The target was the minor capsid protein of a member of the Lactobacillales, a structural component of a virus particle; the sequence studied may be only one domain of it.

Target sequence: MVSFKPIPKKLLIHEVSYIPPEKEGDGSIGGNTDQEPKIIKRVRFNPNHKLIKKPGNVESFTTGVLFIDSVNSAPFISPAEGGTIVFNGRKLKVLECKEAYTDQVEVHHLEVMLQ

The site combined greasy and charged surface. The target's N-terminal loop (Met1 to Pro8) supplied Phe4, Lys5 and Ile7, and a short helix supplied Lys10 and Leu11. The neighbouring strands offered Arg44, Phe45, Pro47, Phe67, Lys98 and Glu111, with Asp103 in a nearby loop.

The binder was a 73-residue minibinder that met this site with an N-terminal loop and two helices; a third helix lay largely away from it.

Starting binder sequence: SLYDKILSEEDFEEIMNELYESAKEGIEQGVSVEEYLYSYKLLLANILTSKKRRRLDQLLRKLRQMAEEAANQ

The two are predicted to dock like this:
Amino acid sequence: MVSFKPIPKKLLIHEVSYIPPEKEGDGSIGGNTDQEPKIIKRVRFNPNHKLIKKPGNVESFTTGVLFIDSVNSAPFISPAEGGTIVFNGRKLKVLECKEAYTDQVEVHHLEVMLQ
Amino acid sequence: SLYDKILSEEDFEEIMNELYESAKEGIEQGVSVEEYLYSYKLLLANILTSKKRRRLDQLLRKLRQMAEEAANQ
């Protein structure tokens, strides 16, 4: 049996707030933008100032990658494209949330590209 | 720096050992480890000294070679 270990807690030393993107609502005024920020604990922000290409020849510039581990991060939620991550007072836009797999159907961790 | 702490030698050794053991087990069972190894390289990219980065690179090369050898059996 293969046991791909979770990302070690000693690397997950950061904490962020996540604000989901505005949902197209059910007609409620303001309800789709009043969500409280969610604090995600035990994550890792790795600065990475690179130009990346997204599908369709779209080019974007990243500030970094946020790692969220399925076992050691809390809560394990997948930030949506267009949402906001707040890290040390910086507001960073979620460009993409990549799911990283091993040989299991369950996601091992998330790599969230931030701008 | 907002990024923090440089890994101690003890923490680095523990992380390297965990990476090695997990990847070796995957290779022995015919499971692809490429995504797992890439994730660790990205995860550690900006928090290692030059010496530790070289040691990580050496381990990754060894594991890749082991995977290639296992695939040729």
């Amino acid at each position: 049996m293969v046991s791909f270990k979770p990302i070690p807690k000693k690397l997950l030393i950061h904490e962020v707030s996540y604000i989901p993107p505005e949902k197209e609502g059910d007609g409620s005024i303001g309800g789709n933008t009043d969500q409280e920020p969610k604090i995600i604990k035990r994550v890792r922000f790795n600065p990475n100032h690179k130009l990346i290409k997204k599908p369709g020849n779209v080019e974007s510039f990243t500030t970094g990658v946020l790692f969220i581990d399925s076992v050691n991060s809390a809560p394990f939620i997948s930030p949506a494209e267009g949402g906001t991550i707040v890290f040390n007072g910086r507001k960073l836009k979620v460009l993409e949330c990549k799911e990283a797999y091993t040989d299991q159907v369950e996601v091992h961790h998330l790599e969230v590209m931030l701008q | 720096s907002l990024y923090d702490k440089i890994l101690s030698e003890e923490d680095f050794e523990e992380i390297m050992n965990e990476l090695y053991e997990s990847a070796k087990e995957g290779i022995e069972q015919g499971v692809s480890v490429e995504e797992y190894l890439y994730s660790y390289k990205l995860l550690l990219a900006n928090i290692l000294t030059s010496k530790k980065r070289r040691r990580l690179d050496q381990l990754l090369r060894k594991l890749r070679q082991m995977a290639e050898e296992a695939a040729n059996q």

In the starting model, the binder's Leu43 sat among Ile7, Leu11, Arg44 and Phe67 of the target, while its Asp11 and Glu14 formed salt bridges with Lys10. Structures and binding effects alike are computational predictions here, not measurements. Each round was compared with the best design so far, called the reference.

### Round 1: Asp4, Val31, Ser39 and Ile47

Four mutations were made together: D4E, V31M, S39N and I47Q. In the reference, Asp4 paired with the target's Arg44 and hydrogen-bonded to His14, Val31 lay against Val2, Phe4 and Asp103, Ser39 hydrogen-bonded to His109 and Glu111, and Ile47 made only slight contact with Leu11 and Arg44.

The predicted verdict on the set was reduced binding, and the reference stood. The variant had no reliably modelled interface, so its new contacts cannot be read and no single mutation can be blamed.

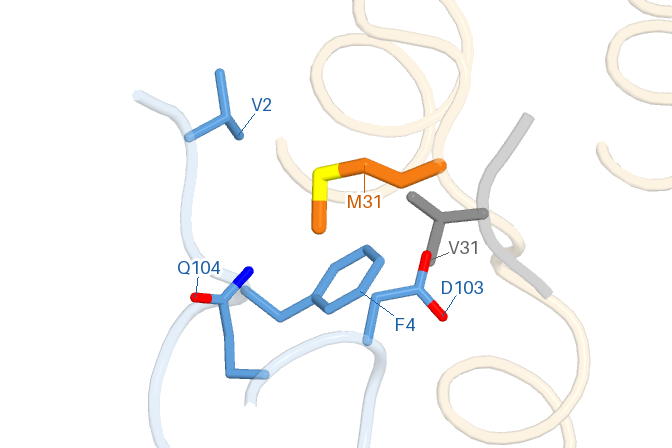
V31M, with the old side chain in gray, the new one in orange and target residues Val2, Phe4, Asp103 and Gln104 in blue. In every panel, a dashed line is a polar contact in that particular model; the text counts only contacts that most of the models share.

### Round 2: Ile15, Ser22, Gly26 and Val33

This round combined I15Q, S22Q, G26D and V33L. Ile15, on helix 1, had rested against the target's Leu11; Ser22 and Val33 had both touched Phe4, and Gly26 had lain at the edge of Val2 and Phe4.

The variant was predicted to engage the target far less strongly than the reference, which was kept. No trustworthy placement emerged. Polar glutamine probably suits the greasy neighbourhood of Leu11 less well than isoleucine, but the other three changes may have contributed.

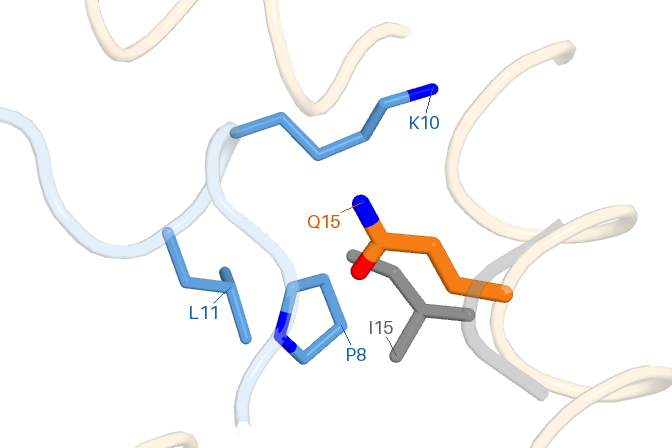
I15Q laid onto the earlier design's pose, near target residues Pro8, Lys10 and Leu11.

### Round 3: Glu25, Tyr40, Leu43 and Ala45

The mutations were E25R, Y40A, L43Y and A45V. Glu25 had lain against the target's Val2, and Leu43 had filled the pocket formed by Ile7, Leu11, Arg44 and Phe67. Tyr40 and Ala45 had made only marginal contacts, with Pro6 and Pro8 and with Asn46 respectively.

Predicted outcome: essentially no change in affinity. The reference was retained. Arg25 now hydrogen-bonded to the backbone of Ser3, and Tyr43 kept most of the pocket while adding contact with Pro8; residues 40 and 45 had no lasting contact. Tyrosine is large and aromatic, which may be why it could still occupy the pocket.

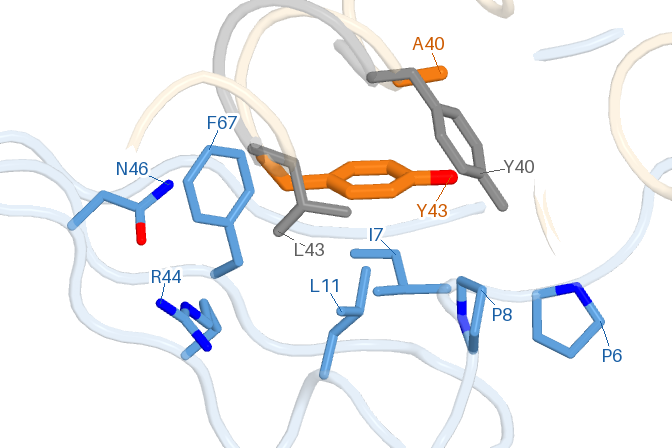
L43Y and Y40A, with target residues Pro6, Ile7, Pro8, Leu11, Arg44, Asn46 and Phe67.

### Round 4: Asp4, Leu7, Ser22 and Leu43

D4E was tried again, now with L7F, S22A and L43I. Asp4 held its salt bridge with Arg44, Leu7 touched Leu11, Ser22 touched Phe4, and Leu43 occupied its pocket.

The model estimated that this set diminished binding, and the reference stood. Phe7, Ala22 and Ile43 all kept their predecessors' target neighbours, but Glu4 lost steady contact with the target. The loss of that charge pairing may have mattered, though the round cannot isolate it.

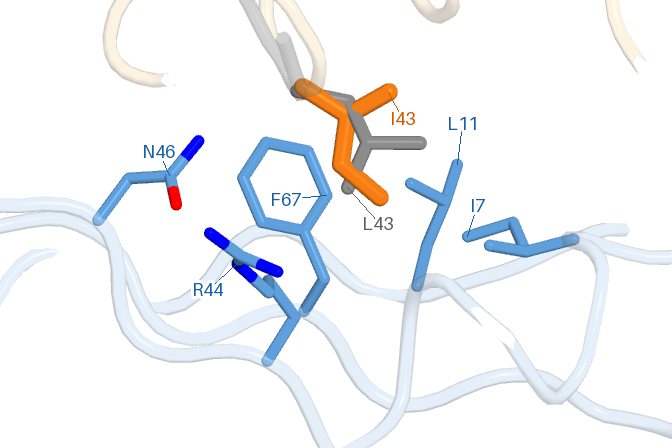
L43I, with target residues Ile7, Leu11, Arg44, Asn46 and Phe67.

### Round 5: Asp4, Glu18 and Ser22

Three mutations were combined: D4Y, E18D and S22D. Asp4 made the same polar contacts with Arg44 and His14, Glu18 lay against the target's Lys5, and Ser22 touched Phe4.

The predicted verdict was improved binding, and all three mutations were carried forward. Asp22 formed a salt bridge with Lys5, hydrogen-bonded to its backbone and still touched Phe4. Asp18 stayed beside Lys5. Tyr4 had no lasting contact, although the backbone of neighbouring Tyr3 now hydrogen-bonded to Arg44. The new negative charge beside a lysine is a plausible source of the gain, but the mutations were not separated.

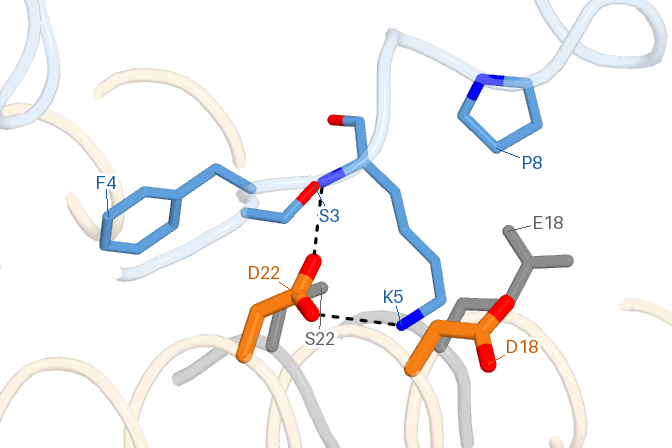
S22D and E18D, with target residues Ser3, Phe4, Lys5 and Pro8.

### Round 6: Glu35

E35D was tested alone. Glu35, on helix 2, lay against the target's Ala100.

The variant was predicted to engage the target about as strongly as the reference, which was retained. The shorter Asp35 made no steady contact, while Tyr4 now touched Pro47. The contact at Ala100 therefore seemed to contribute little.

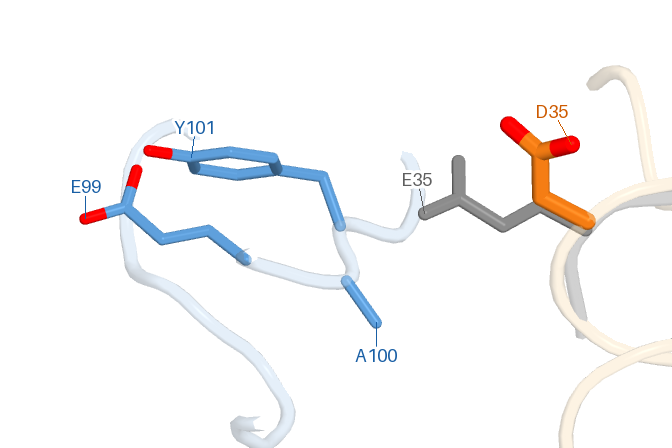
E35D, with target residues Glu99, Ala100 and Tyr101.

### Round 7: Tyr38

Y38R was also a single mutation. Tyr38, on helix 2, had no lasting contact with the target.

Predicted outcome: gain of affinity. Y38R joined the reference. Arg38 formed a salt bridge with the target's Glu111, although it also lay near the like-charged Lys98, and Tyr3 lost a hydrogen bond to Arg90. The pairing with Glu111 presumably outweighed both drawbacks.

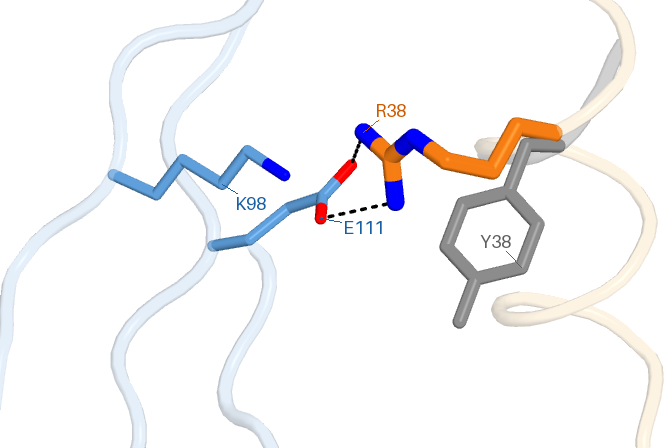
Y38R, with target residues Lys98 and Glu111.

### Round 8: Gly26, Tyr40, Leu44 and Leu60

G26A, Y40L, L44M and L60M were introduced together. Gly26 and Tyr40 sat at the margins of the interface, Leu44 lay against the target's Leu11, and Leu60, on helix 3, touched nothing on the target.

The model estimated that the set diminished binding, so none was kept. Ala26 gained fuller contact with Val2 and Phe4, but Leu40 had no steady contact, Met44 held Leu11 only loosely, and Val31 lost Phe4. The weaker hold on Leu11 may have contributed.

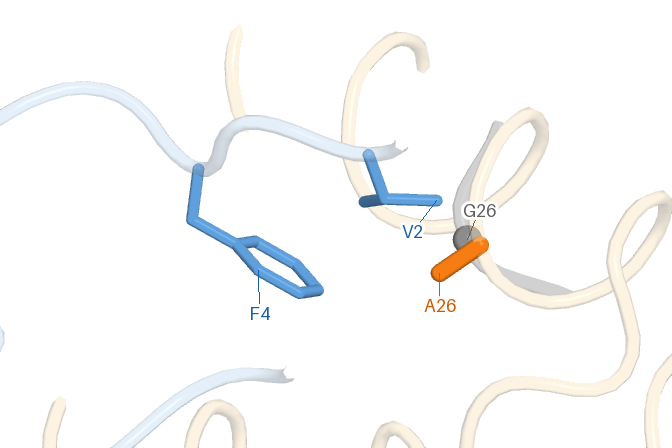
G26A, with target residues Val2 and Phe4.

### Round 9: Asp22, Glu35 and Arg38

The mutations were D22E, E35S and R38F. Asp22 held Lys5 through its salt bridge, Arg38 held Glu111, and Glu35 lay loosely along the stretch from Lys98 to Tyr101.

The predicted verdict was greatly reduced binding, and the reference stood. The interface could not be modelled with confidence. R38F removed the positive charge facing Glu111, a likely cost, but its share cannot be separated from the others.

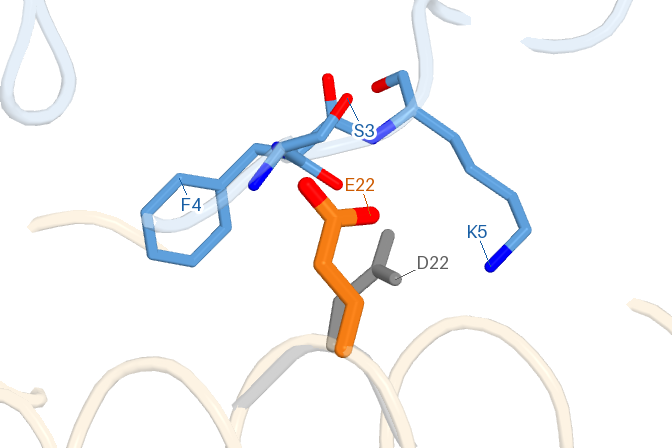
D22E laid onto the earlier design's pose, near target residues Ser3, Phe4 and Lys5.

### Round 10: Tyr4, Glu25 and Val31

This set comprised Y4H, E25K and V31D. Tyr4 touched the target's Pro47, Glu25 lay against Val2, and Val31 contacted Val2, Phe4 and Asp103.

The variant was predicted to engage the target less strongly than the reference, which was kept. Asp31 now faced the like-charged Asp103, a probable penalty. His4 had only slight contact with Ile13 and Arg44, whereas Lys25 reached Ser3 and hydrogen-bonded to its backbone, and Tyr36 gained contact with Thr102.

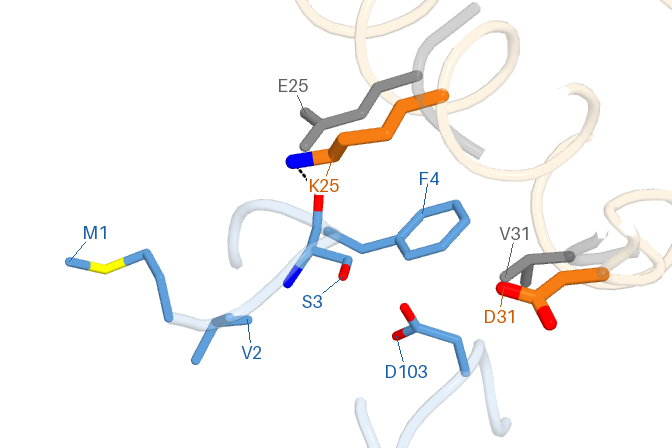
V31D and E25K, with target residues Met1, Val2, Ser3, Phe4 and Asp103.

### Round 11: Tyr36, Ser39 and Leu44

Y36F, S39L and L44W all fell on helix 2. Tyr36 lay against the target's Phe4, Ser39 hydrogen-bonded to Glu111, and Leu44 touched Leu11.

Predicted outcome: large loss of affinity. The reference stood. Phe36 and Trp44 kept their partners, and Leu39 gained Ile7, Phe67 and His109 but gave up the hydrogen bond to Glu111. That lost polar contact may have counted, yet the contacts do not fully explain so large a drop.

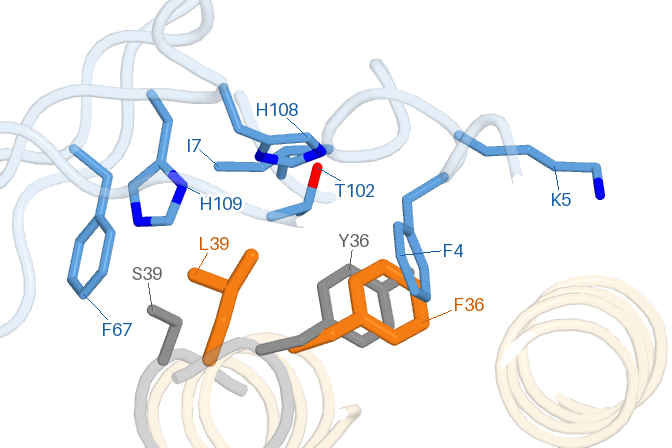
S39L and Y36F, with target residues Phe4, Lys5, Ile7, Phe67, Thr102, His108 and His109.

### Round 12: Glu14, Glu25 and Leu44

E14D, E25K and L44V were combined. Glu14 formed a salt bridge with the target's Lys10, Glu25 lay against Val2, and Leu44 against Leu11.

The model estimated that the set diminished binding, and the reference was retained. Asp14 preserved the salt bridge, but Lys25 and Val44 had only faint contact with the target. Valine is smaller than leucine, which may explain the looser hold on Leu11.

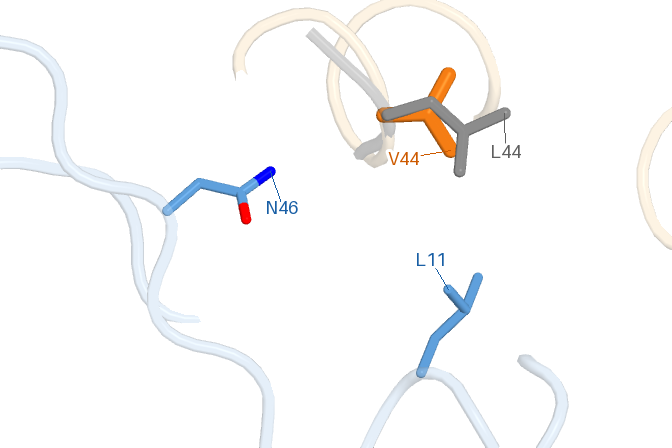
L44V, with target residues Leu11 and Asn46.

### Round 13: Asn46

N46V was made alone. The binder's Asn46, in the loop after helix 2, hydrogen-bonded to the backbone of the target's Pro47.

The predicted verdict was greatly reduced binding, and the reference stood. No dependable interface was modelled. Valine's side chain cannot make that hydrogen bond, which may account for the loss.

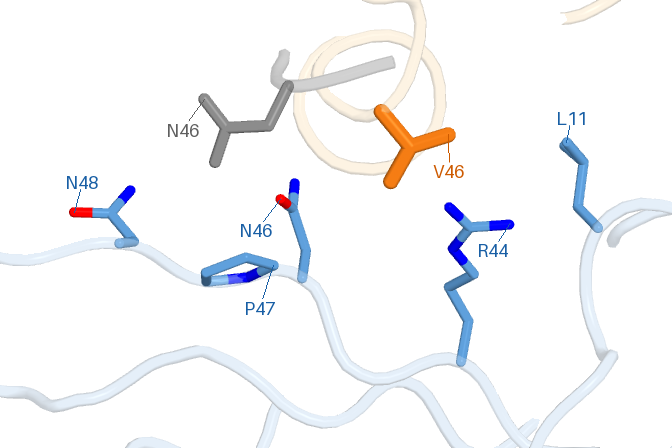
N46V laid onto the earlier design's pose, near target residues Leu11, Arg44, Asn46, Pro47 and Asn48.

### Round 14: Leu43

L43E was another single mutation, placed in the pocket where Leu43 met Ile7, Leu11, Arg44 and Phe67.

The variant was predicted to engage the target far less strongly than the reference, which was kept. Its placement was unreliable. A charged side chain is probably poorly suited to surroundings this greasy, even with Arg44 close by.

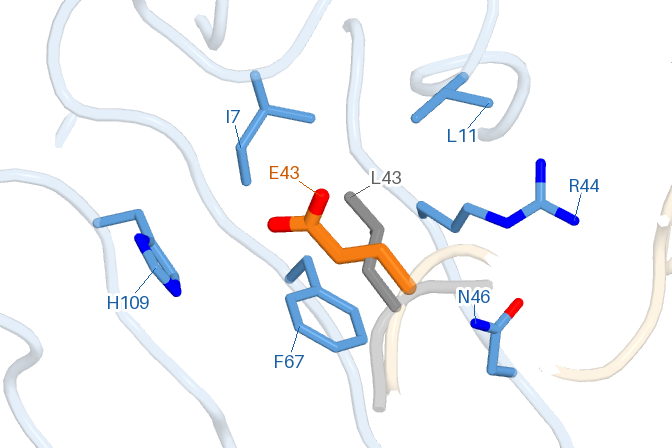
L43E, with target residues Ile7, Leu11, Arg44, Asn46, Phe67 and His109.

### Round 15: Asp22, Gln29, Ala45 and Asn46

The mutations were D22M, Q29W, A45L and N46Y. Asp22 held Lys5, Gln29 lay against the target's Val2, Ala45 only grazed Asn46, and the binder's Asn46 hydrogen-bonded to the backbone of Pro47.

Predicted outcome: large loss of affinity. The reference stood. Tyr46 kept that hydrogen bond and added neighbours, Trp29 kept Val2, and Asp18 formed a salt bridge with Lys5. Met22, however, could only touch Phe4 and Lys5, Leu45 had no steady contact, and Val33 lost Phe4. Losing the charge at residue 22 may have hurt.

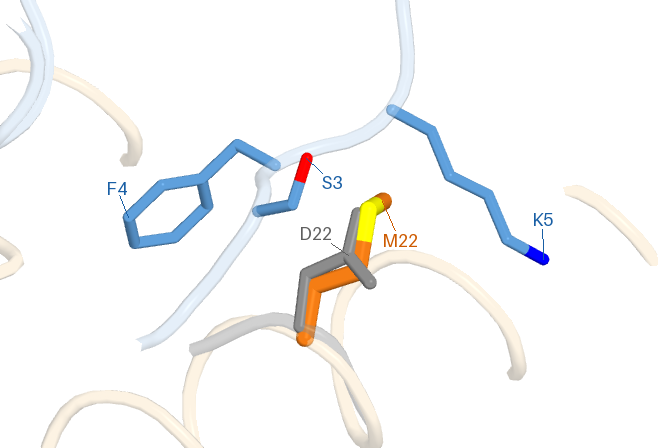
D22M, with target residues Ser3, Phe4 and Lys5.

### Round 16: Glu25

E25Q was tested alone, at the helix 1 position resting against the target's Val2.

The model estimated that it left binding about unchanged, and the reference was retained. Gln25 made only light contact with Val2 and Ser3, so the negative charge here seemed to matter little.

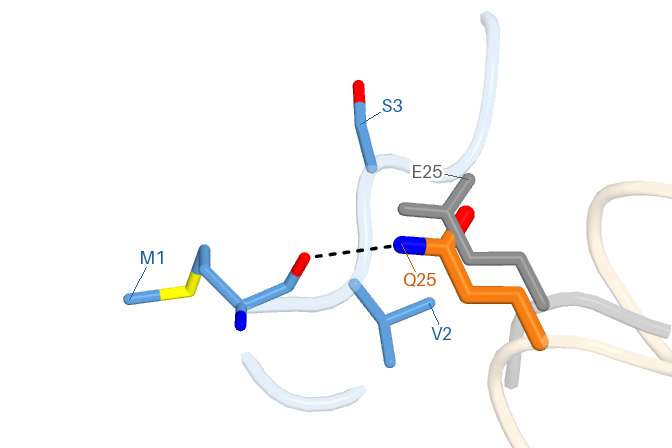
E25Q, with target residues Met1, Val2 and Ser3.

### Round 17: Ser32, Asn46, Leu56 and Gln58

N46V returned, now with S32N, L56F and Q58R. Asn46 again hydrogen-bonded to the backbone of the target's Pro47; the other three residues, one in a loop and two on helix 3, had no lasting contact with the target.

The predicted verdict was improved binding, and all four mutations were carried forward. Val46 lay against the target's Asn46. Elsewhere, Leu2 gained Asn88, Tyr3 a hydrogen bond to Arg90 and Lys5 contact with Ile13, while Ile47 lost Arg44. The three partners still touched nothing on the target, so the contacts do not show why N46V fared so differently here than alone.

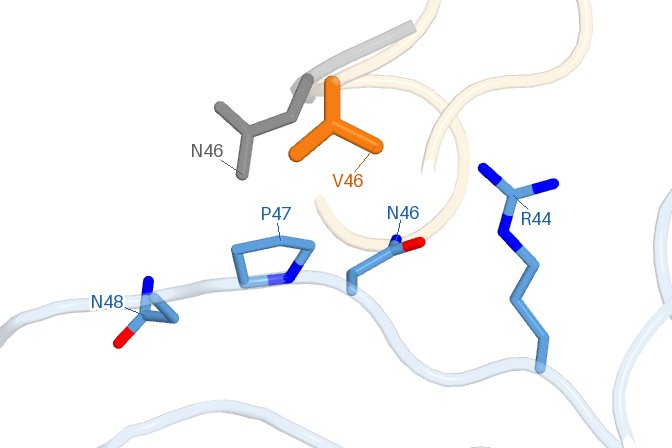
N46V, with target residues Arg44, Asn46, Pro47 and Asn48.

### Round 18: Ile15, Glu25 and Leu43

I15D, E25R and L43F were combined. Ile15 lay against the target's Leu11, Glu25 against Val2, and Leu43 in its pocket, with its backbone hydrogen-bonded to the target's Asn46.

The variant was predicted to engage the target far less strongly than the reference, which stood. Its interface was not confidently modelled. Placing a charge beside Leu11 is a likely fault, though the round does not isolate it.

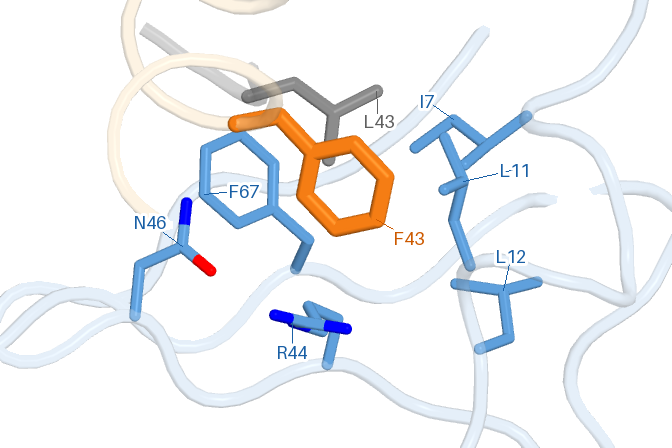
L43F, with target residues Ile7, Leu11, Leu12, Arg44, Asn46 and Phe67.

### The final design and what the target favors

The best design overall was the one from round 17, carrying D4Y, E18D, S22D, S32N, Y38R, N46V, L56F and Q58R. Its predicted binding was far stronger than that of the starting binder.

Final binder sequence: SLYYKILSEEDFEEIMNDLYEDAKEGIEQGVNVEEYLRSYKLLLAVILTSKKRRRFDRLLRKLRQMAEEAANQ

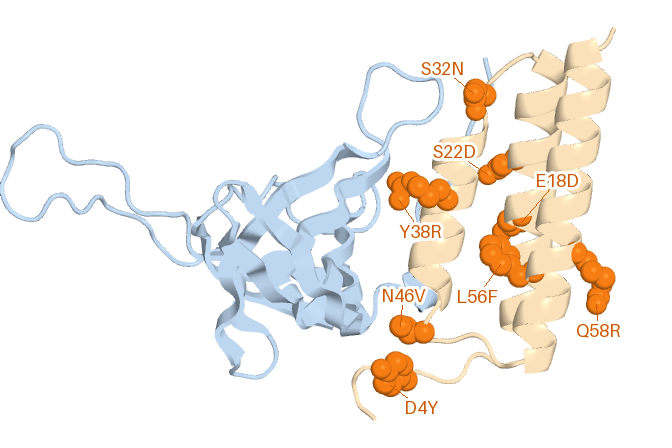
The whole final complex, with the target in pale blue, the binder in pale orange and side chains that differ from the start as orange spheres.

The predictions favor a binder that offers this target a greasy centre flanked by well-placed charges. At residue 43, leucine was the best choice tried: glutamate alone was strongly unfavorable, while tyrosine was tolerated within a set. Residues 15 and 44 faced the target's Leu11. Polar or charged replacements at 15 and several hydrophobic ones at 44 appeared only in losing sets, so keeping isoleucine and leucine is the cautious choice.

Around this centre, charge should complement the target. Arginine at 38, facing Glu111, has the clearest support, since it gained alone. Aspartate at 22, facing Lys5, arrived in a winning set, and sets that replaced it lost. Acidic residues at 11 and 14 paired with Lys10, though residue 11 was never varied. An acid at 31, near Asp103, is best avoided.

Residues 25 and 35 appeared more forgiving, as E25Q and E35D changed little. Residue 46 remains unsettled: valine was harmful alone but part of the best design, so it should be judged together with its partners.